Designing a minibinder against a DUF2381 family protein from Cystobacter

Target sequence: MHPAPLYLLLTLVLRQATPEPMPAPRPSCVDRQRIDLSARAAAGVQEICIAPGSLTGFVFDQPASVDLEEEVRFGRVLRGRDSISFVSPPDLAPGERLRLSVRFEREPPEQGVTFMLVAHPGQVTHQVDVFHDGRSRASLWQEIEEERAKNQRLGEENQSLHGQLNAPGGLLRVFLNGELGRQGIVSRVLSVNVSWNVENSLTILDGTVFRSFNSVAVQVSVKNSGTAPWKVEKAMLVANQGQRLEGIRFGPPQAIYPGVTRAIFVEARAAPGTPLEALTLTLNEEGPRSITMENIPLP

Starting binder sequence: MRRRPGTNEWVVTDEDLDEVDEILEEVKGMSPDERRNYYRKRLGDEDPSDGEIKWVIYDVLVQFHRALQAQQ

Modelled complex:
């Protein structure tokens, strides 16, 4: 019978905790959004993601007048004949909704369209391209198919080129110490330890420690069960006698969003010949949440 | 990759790092389950329990390499 902690460690470490590349249901915030008014028969109010202090621009395919609800709250508003750009209010509450009403110059007022600007504190649409004239629908579909094929080809070509640039000897060898020596890198998969969990909605699910000739590295998988993103801003490794290890590097730099599990890596220099038995790892954000793992056994 | 006798320590060799370099390209875009199946096929299995730990360590090394690249 597998001990539950060991089985959980092996299972969790094999699982990538990054967000899956599945299509988001809808609506999701995208950086550039294309809206074709003639193609949408079920004309519900279109929602556009905005964020406090961020720039959003609308571009129309013909001259349009725009009425922006509570415009005085917006930092900068620039109007063109067929466009409007604005910096959203810095005081937006999450989920707050503001209307953006559009009238096209050559249309009756009842043919106008209303967009709902919805505040998302971490996600913003920077450009909305609005197409009123749906002419040549067949031509647009052909263009879409051609663009998708081009994107796929460029994606495949990009992957091939990156493969050619990743020569043998890789960044891992350079980063760890550039020299393997005769013994290589000794690794140990860590047992889950309750003392490593913190009460601030961050959970350590598993970890691995590495020792090379003159460096050490620690991997931990962190799950964010909270409601706010968590990003490591500072990492520290301290030996069992209180010495801080030098040359700290850590990654990846991205925040761990709610519901996400991600591996965090911390490397430090460790002088050869100095006996190091255990490490304490500390990971801090700019905010109040942190993780401390004590008694990490070195191989 | 070899386990140190009588321990839970595993030695990652230069040959393992060469293998990881090749694997980086082939597992790009794969889900965690897809990568696990890939490692099982590619790396073989002399001992099922030891094989699973080897696959875990390889995947950690793949993710480590990617984290290093993201710092550039």

Every structure and outcome here comes from computer prediction, and none is measured in the laboratory.

1. The starting binder receives E25Y+R36E+D59L, at helical positions that make no consistent contact with the target. Predicted affinity is far lower, and the variant cannot be placed on the target with confidence. Contacts do not explain this, though the altered charges may disturb the binder's own fold.

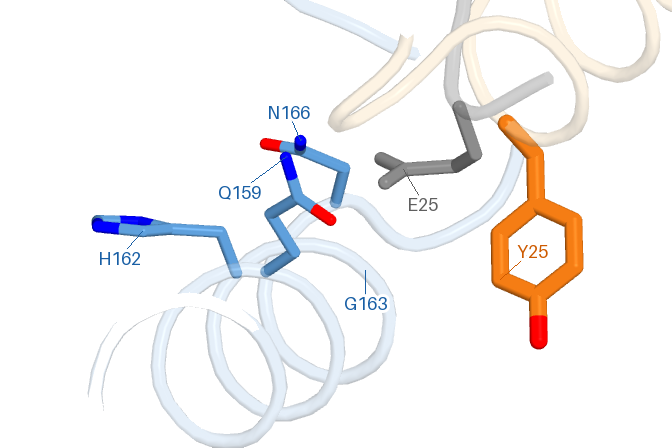
E25Y overlaid on the earlier pose near target Q159, H162, G163 and N166, with the old side chain gray, the new one orange and target residues blue. Here and below, any dashes link polar atoms that lie close in one sampled model; the text follows the consensus of the predictions, so the two can differ.

2. In R4K+V12G, binder R4 starts against target V186, while V12, in the binder's strand, lies against target I185 and forms a backbone hydrogen bond with it. The pair is predicted to weaken binding. K4 makes no lasting contact, and G12 keeps only the hydrogen bond. Lost packing is a plausible cause, as is glycine's flexibility in a strand.

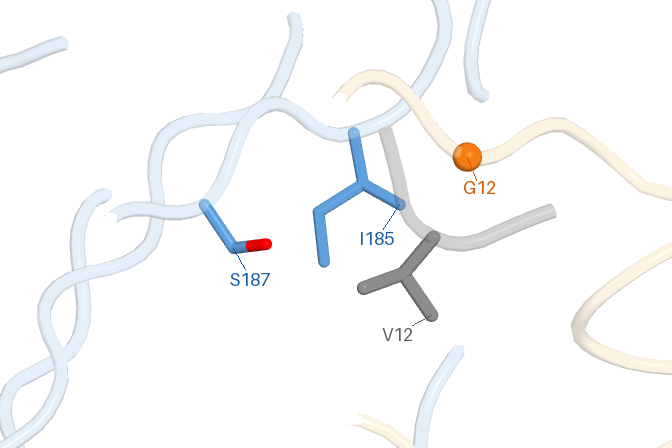
V12G with target I185 and S187.

3. E9R+V12A changes the same valine and binder E9, a loop residue resting on target V186 and P299. The variant is predicted to bind far more weakly, with no reliable bound structure. Alanine offers target I185 less surface, and arginine may be repelled by target R188. Since even glycine at 12 allowed a defined complex, E9R may well contribute.

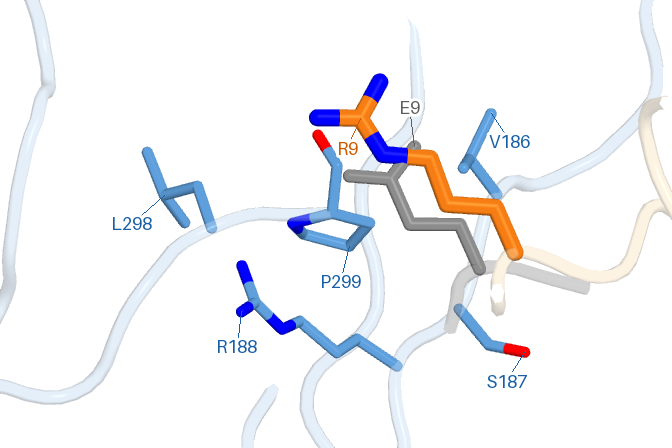
E9R with target V186, S187, R188, L298 and P299.

4. Next comes L17F+I53A+F64H. Binder L17 contacts target L172, R173 and L180, I53 only grazes target V189, and F64 sits among target L172, F175, L176, A217 and F265. These mutations are expected to hurt greatly, and the binder's placement becomes uncertain. Polar histidine probably suits that hydrophobic pocket poorly, and phenylalanine may crowd position 17.

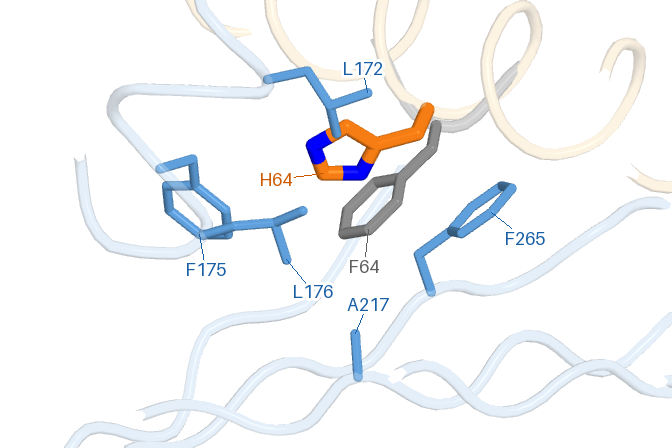
F64H overlaid on the earlier pose, with target L172, F175, L176, A217 and F265.

5. P32E+V60I pairs a position away from the interface with binder V60, which touches target T208, F210, Q219 and F265. Predicted affinity is lower. I60 keeps these partners except F265, while binder L68 loses target L172 and binder A67 gains target G251. The extra carbon may shift the helix, although P32E could also matter.

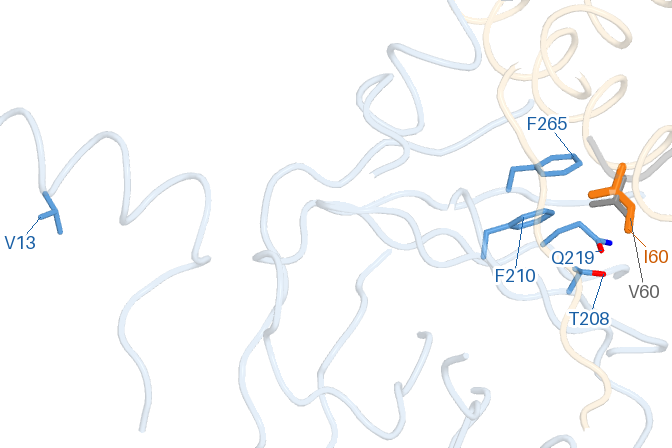
V60I with target V13, T208, F210, Q219 and F265.

6. V12T+D21N+R35Y alters the binder valine on target I185, the binder aspartate that forms a salt bridge with target R173, and an arginine without regular target contact. Binding is predicted to be much weaker, and no trustworthy complex emerges. Threonine has valine's shape but brings a hydroxyl to a nonpolar contact, a possible cost. Asparagine also removes the charge at 21.

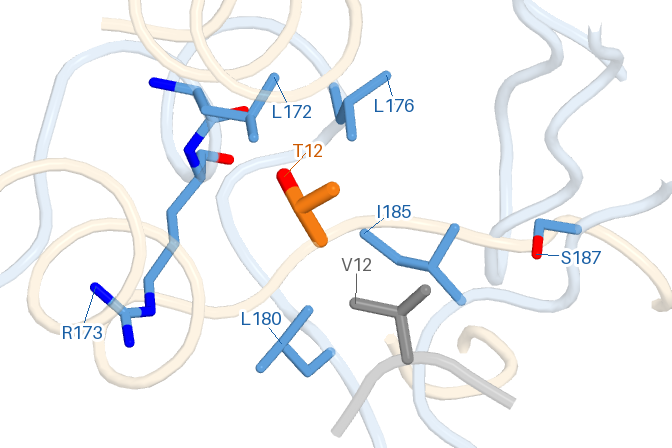
V12T overlaid on the earlier pose, with target L172, R173, L176, L180, I185 and S187.

7. E9Q+F64L revisits the binder glutamate beside target V186 and P299 and the phenylalanine in the hydrophobic pocket. Predicted affinity falls sharply, leaving the binding mode unresolved. Leucine is nonpolar, but its short, branched shape may fill the pocket badly. The loss of negative charge at 9 is an equally open explanation.

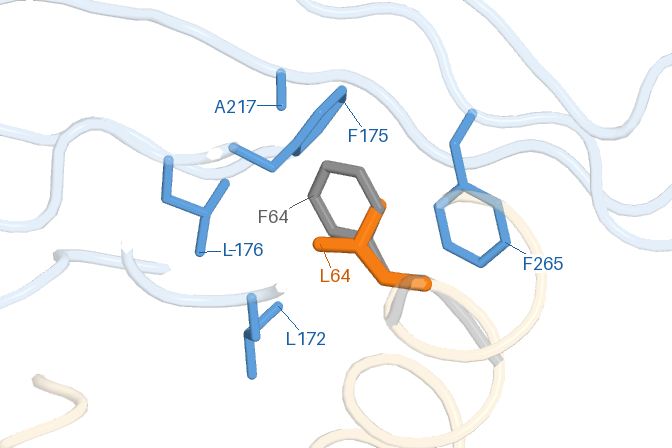
F64L with target L172, F175, L176, A217 and F265.

8. In E52A+Q63Y, binder E52 has no stable target partner and Q63 leans on target F265. The combination is expected to hurt severely and gives no dependable pose. A tyrosine ring might be too bulky beside F265, or E52 might support the binder's fold.

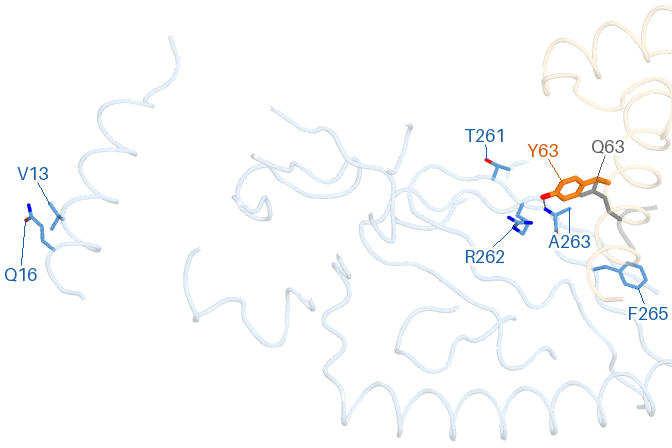
Q63Y with target V13, Q16, T261, R262, A263 and F265.

9. T7S+L17D+A67R changes a binder loop residue clear of the target, the leucine on target L172, R173 and L180, and the alanine against target P252 and F265. The variant is predicted to bind much more weakly, and its position on the target is uncertain. Two largely nonpolar contacts receive charges, which are costly to strip of water and probably fit poorly.

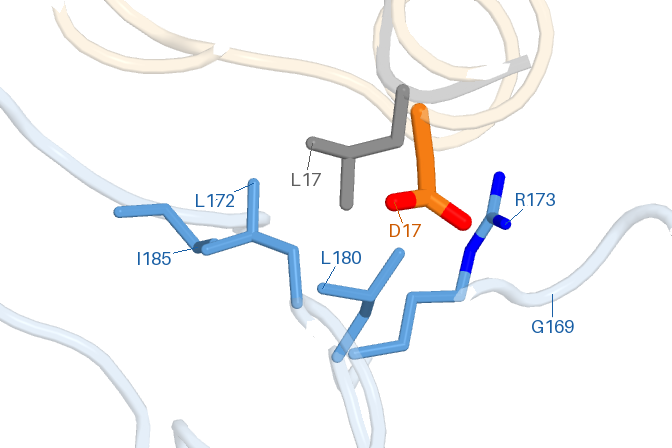
L17D overlaid on the earlier pose, with target G169, L172, R173, L180 and I185.

10. W10F+F64M, also made on the starting design, changes binder W10, whose backbone hydrogen-bonds to target S187, and the pocket residue F64. It is predicted to strengthen binding and becomes the best design so far. F10 preserves the backbone bonds. M64 keeps target L172, F175, L176 and F265, and exchanges A217 for F210. Binder V20 and V56 gain target L172 and V189 respectively, while binder D21 leaves target R173 for P168. Long, flexible methionine may fit the pocket better than a ring or a branched leucine, but W10F may share the credit.

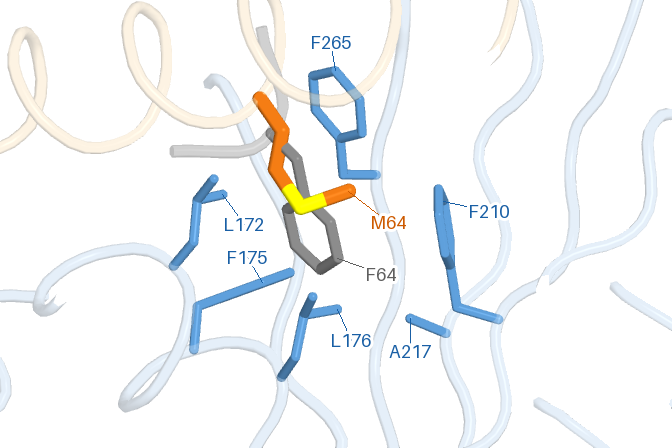
F64M with target L172, F175, L176, F210, A217 and F265.

11. On this new background, V12I+V60I enlarges the binder valine on target I185 and the one on target T208, F210 and Q219. Predicted affinity is far lower. I12 adds target F210, but I60 loses Q219, and binder V56 and I57 lose target V189 and S187 respectively. Both isoleucines touch F210, so crowding there may displace the neighboring helix residues.

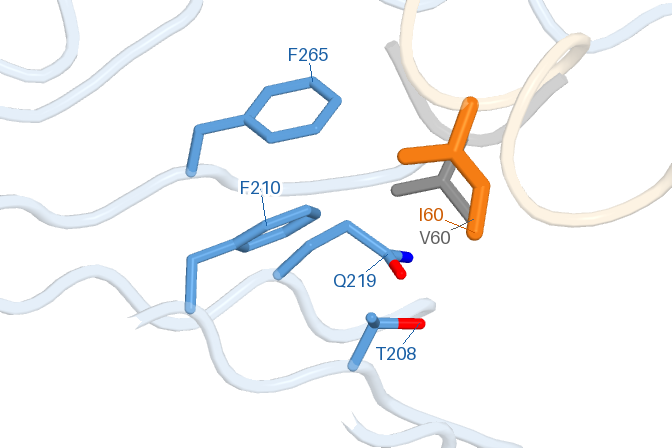
V60I with target T208, F210, Q219 and F265.

12. L17M+A67D+Q72L changes the binder leucine on target L172, R173 and L180, the alanine on target P252 and F265, and a terminal glutamine that brushes target L171. The set is predicted to weaken binding. M17 retains leucine's partners, D67 loses F265, and L72 makes no lasting contact. Binder V20 and H65 also lose target L172. As with arginine, a charge at 67 seems ill suited to its nonpolar neighbors.

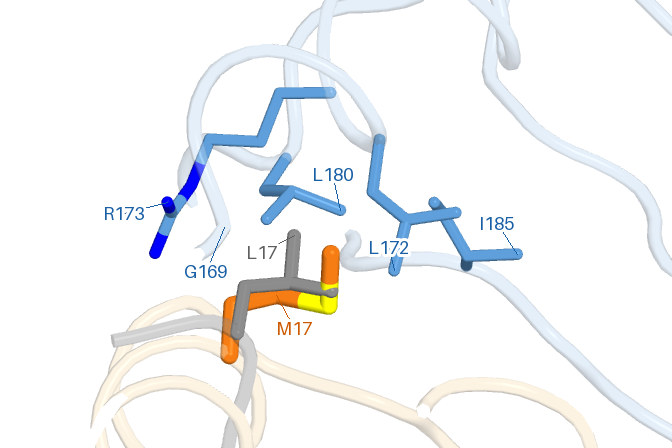
L17M with target G169, L172, R173, L180 and I185.

13. Consider D18N+D21E+P32R. Binder D18 and D21 both touch target P168, with D18 forming a salt bridge to target R173 and D21 a hydrogen bond to the backbone of target G169. Binder P32 is away from the interface. The variant is predicted to bind more tightly and is now the best design so far. N18 keeps P168 but gives up the salt bridge, E21 keeps aspartate's contacts, and R32 has no steady partner. The contacts do not account for the gain.

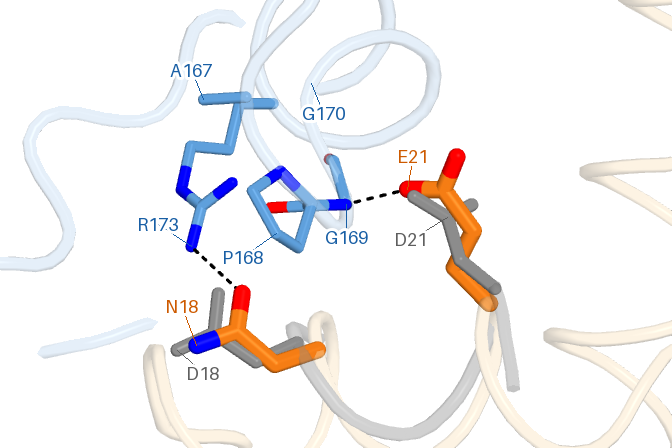
D21E and D18N with target A167, P168, G169, G170 and R173.

14. E21A+Q71S shortens the newly adopted binder glutamate, on target P168 and G169, and binder Q71, on target P253. Predicted affinity is essentially unchanged, and the mutations are not kept. A21 loses the hydrogen bond and only skims the target loop, while S71 loses its contact. These peripheral interactions appear to contribute little.

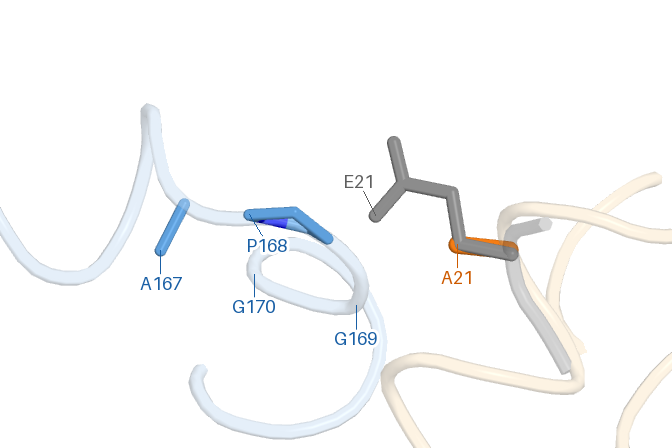
E21A with target A167, P168, G169 and G170.

15. N18D+V60I+M64F restores two starting residues and enlarges binder V60. Beforehand, N18 touches target P168, V60 touches target T208, F210 and Q219, and M64 fills the pocket. Predicted affinity is much lower. D18 regains the salt bridge with target R173 and I60 adds target F265, but F64 lacks methionine's contacts with target F175 and F210. Binder V56, L61 and A67 also lose contacts. The restored salt bridge apparently cannot offset poorer hydrophobic packing.

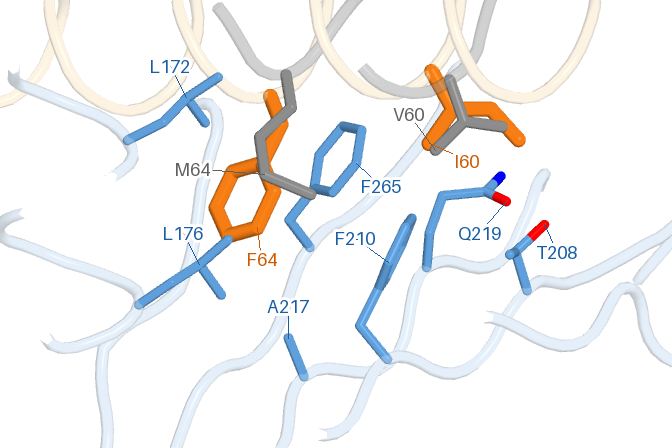
M64F and V60I with target L172, L176, T208, F210, A217, Q219 and F265.

16. V12P+D14N+Q63H changes the binder valine paired with target I185, the aspartate that bridges to target R173 and touches L180, and a glutamine grazing target A263 and F265. It is expected to hurt badly, and no convincing complex is found. Proline lacks the backbone NH used in strand pairing and asparagine cannot form a salt bridge, so either could be responsible.

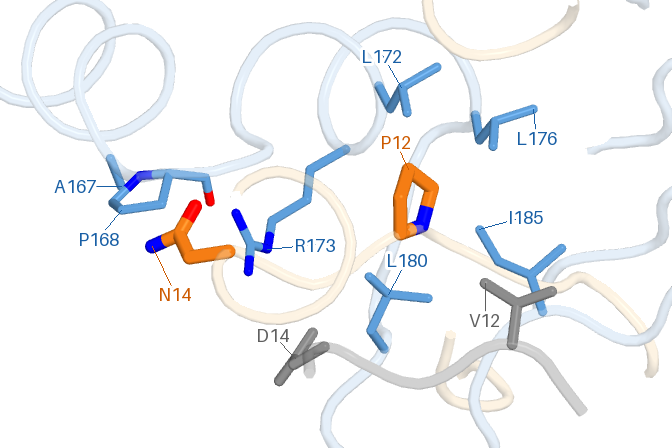
V12P and D14N overlaid on the earlier pose, with target A167, P168, L172, R173, L176, L180 and I185.

The best design overall is variant 13, carrying W10F+D18N+D21E+P32R+F64M. Its interface is modelled with confidence, and its predicted affinity is far higher than that of the starting design.

Final binder sequence: MRRRPGTNEFVVTDEDLNEVEEILEEVKGMSRDERRNYYRKRLGDEDPSDGEIKWVIYDVLVQMHRALQAQQ

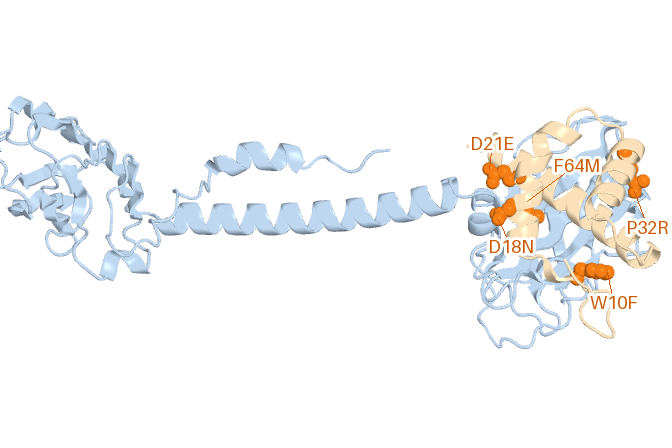
The whole final complex, with the target pale blue, the binder pale orange and side chains that differ from the start as orange spheres.

For this target, the predictions favor a binder that combines strand pairing with closely fitted hydrophobic packing. Binder positions 10 and 12 pair through their backbones with target S187 and I185, and every variant that replaces V12 fares worse. Methionine is favored at binder position 64, among target L172, F175, L176, F210 and F265. Around it, the binder's nonpolar L17, V60, L61, A67 and L68 cover the target's hydrophobic surface.

The favored design also retains binder E9 and D14, acidic residues that form salt bridges with target R188 and R173. Positions 18, 21 and 71 seem able to give up their contacts or salt bridges at little cost. The predictions argue against isoleucine at 60, rings at 63, charges at 17 or 67, and histidine or leucine at 64. No mutation is tested alone, so each of these preferences is an inference from combinations.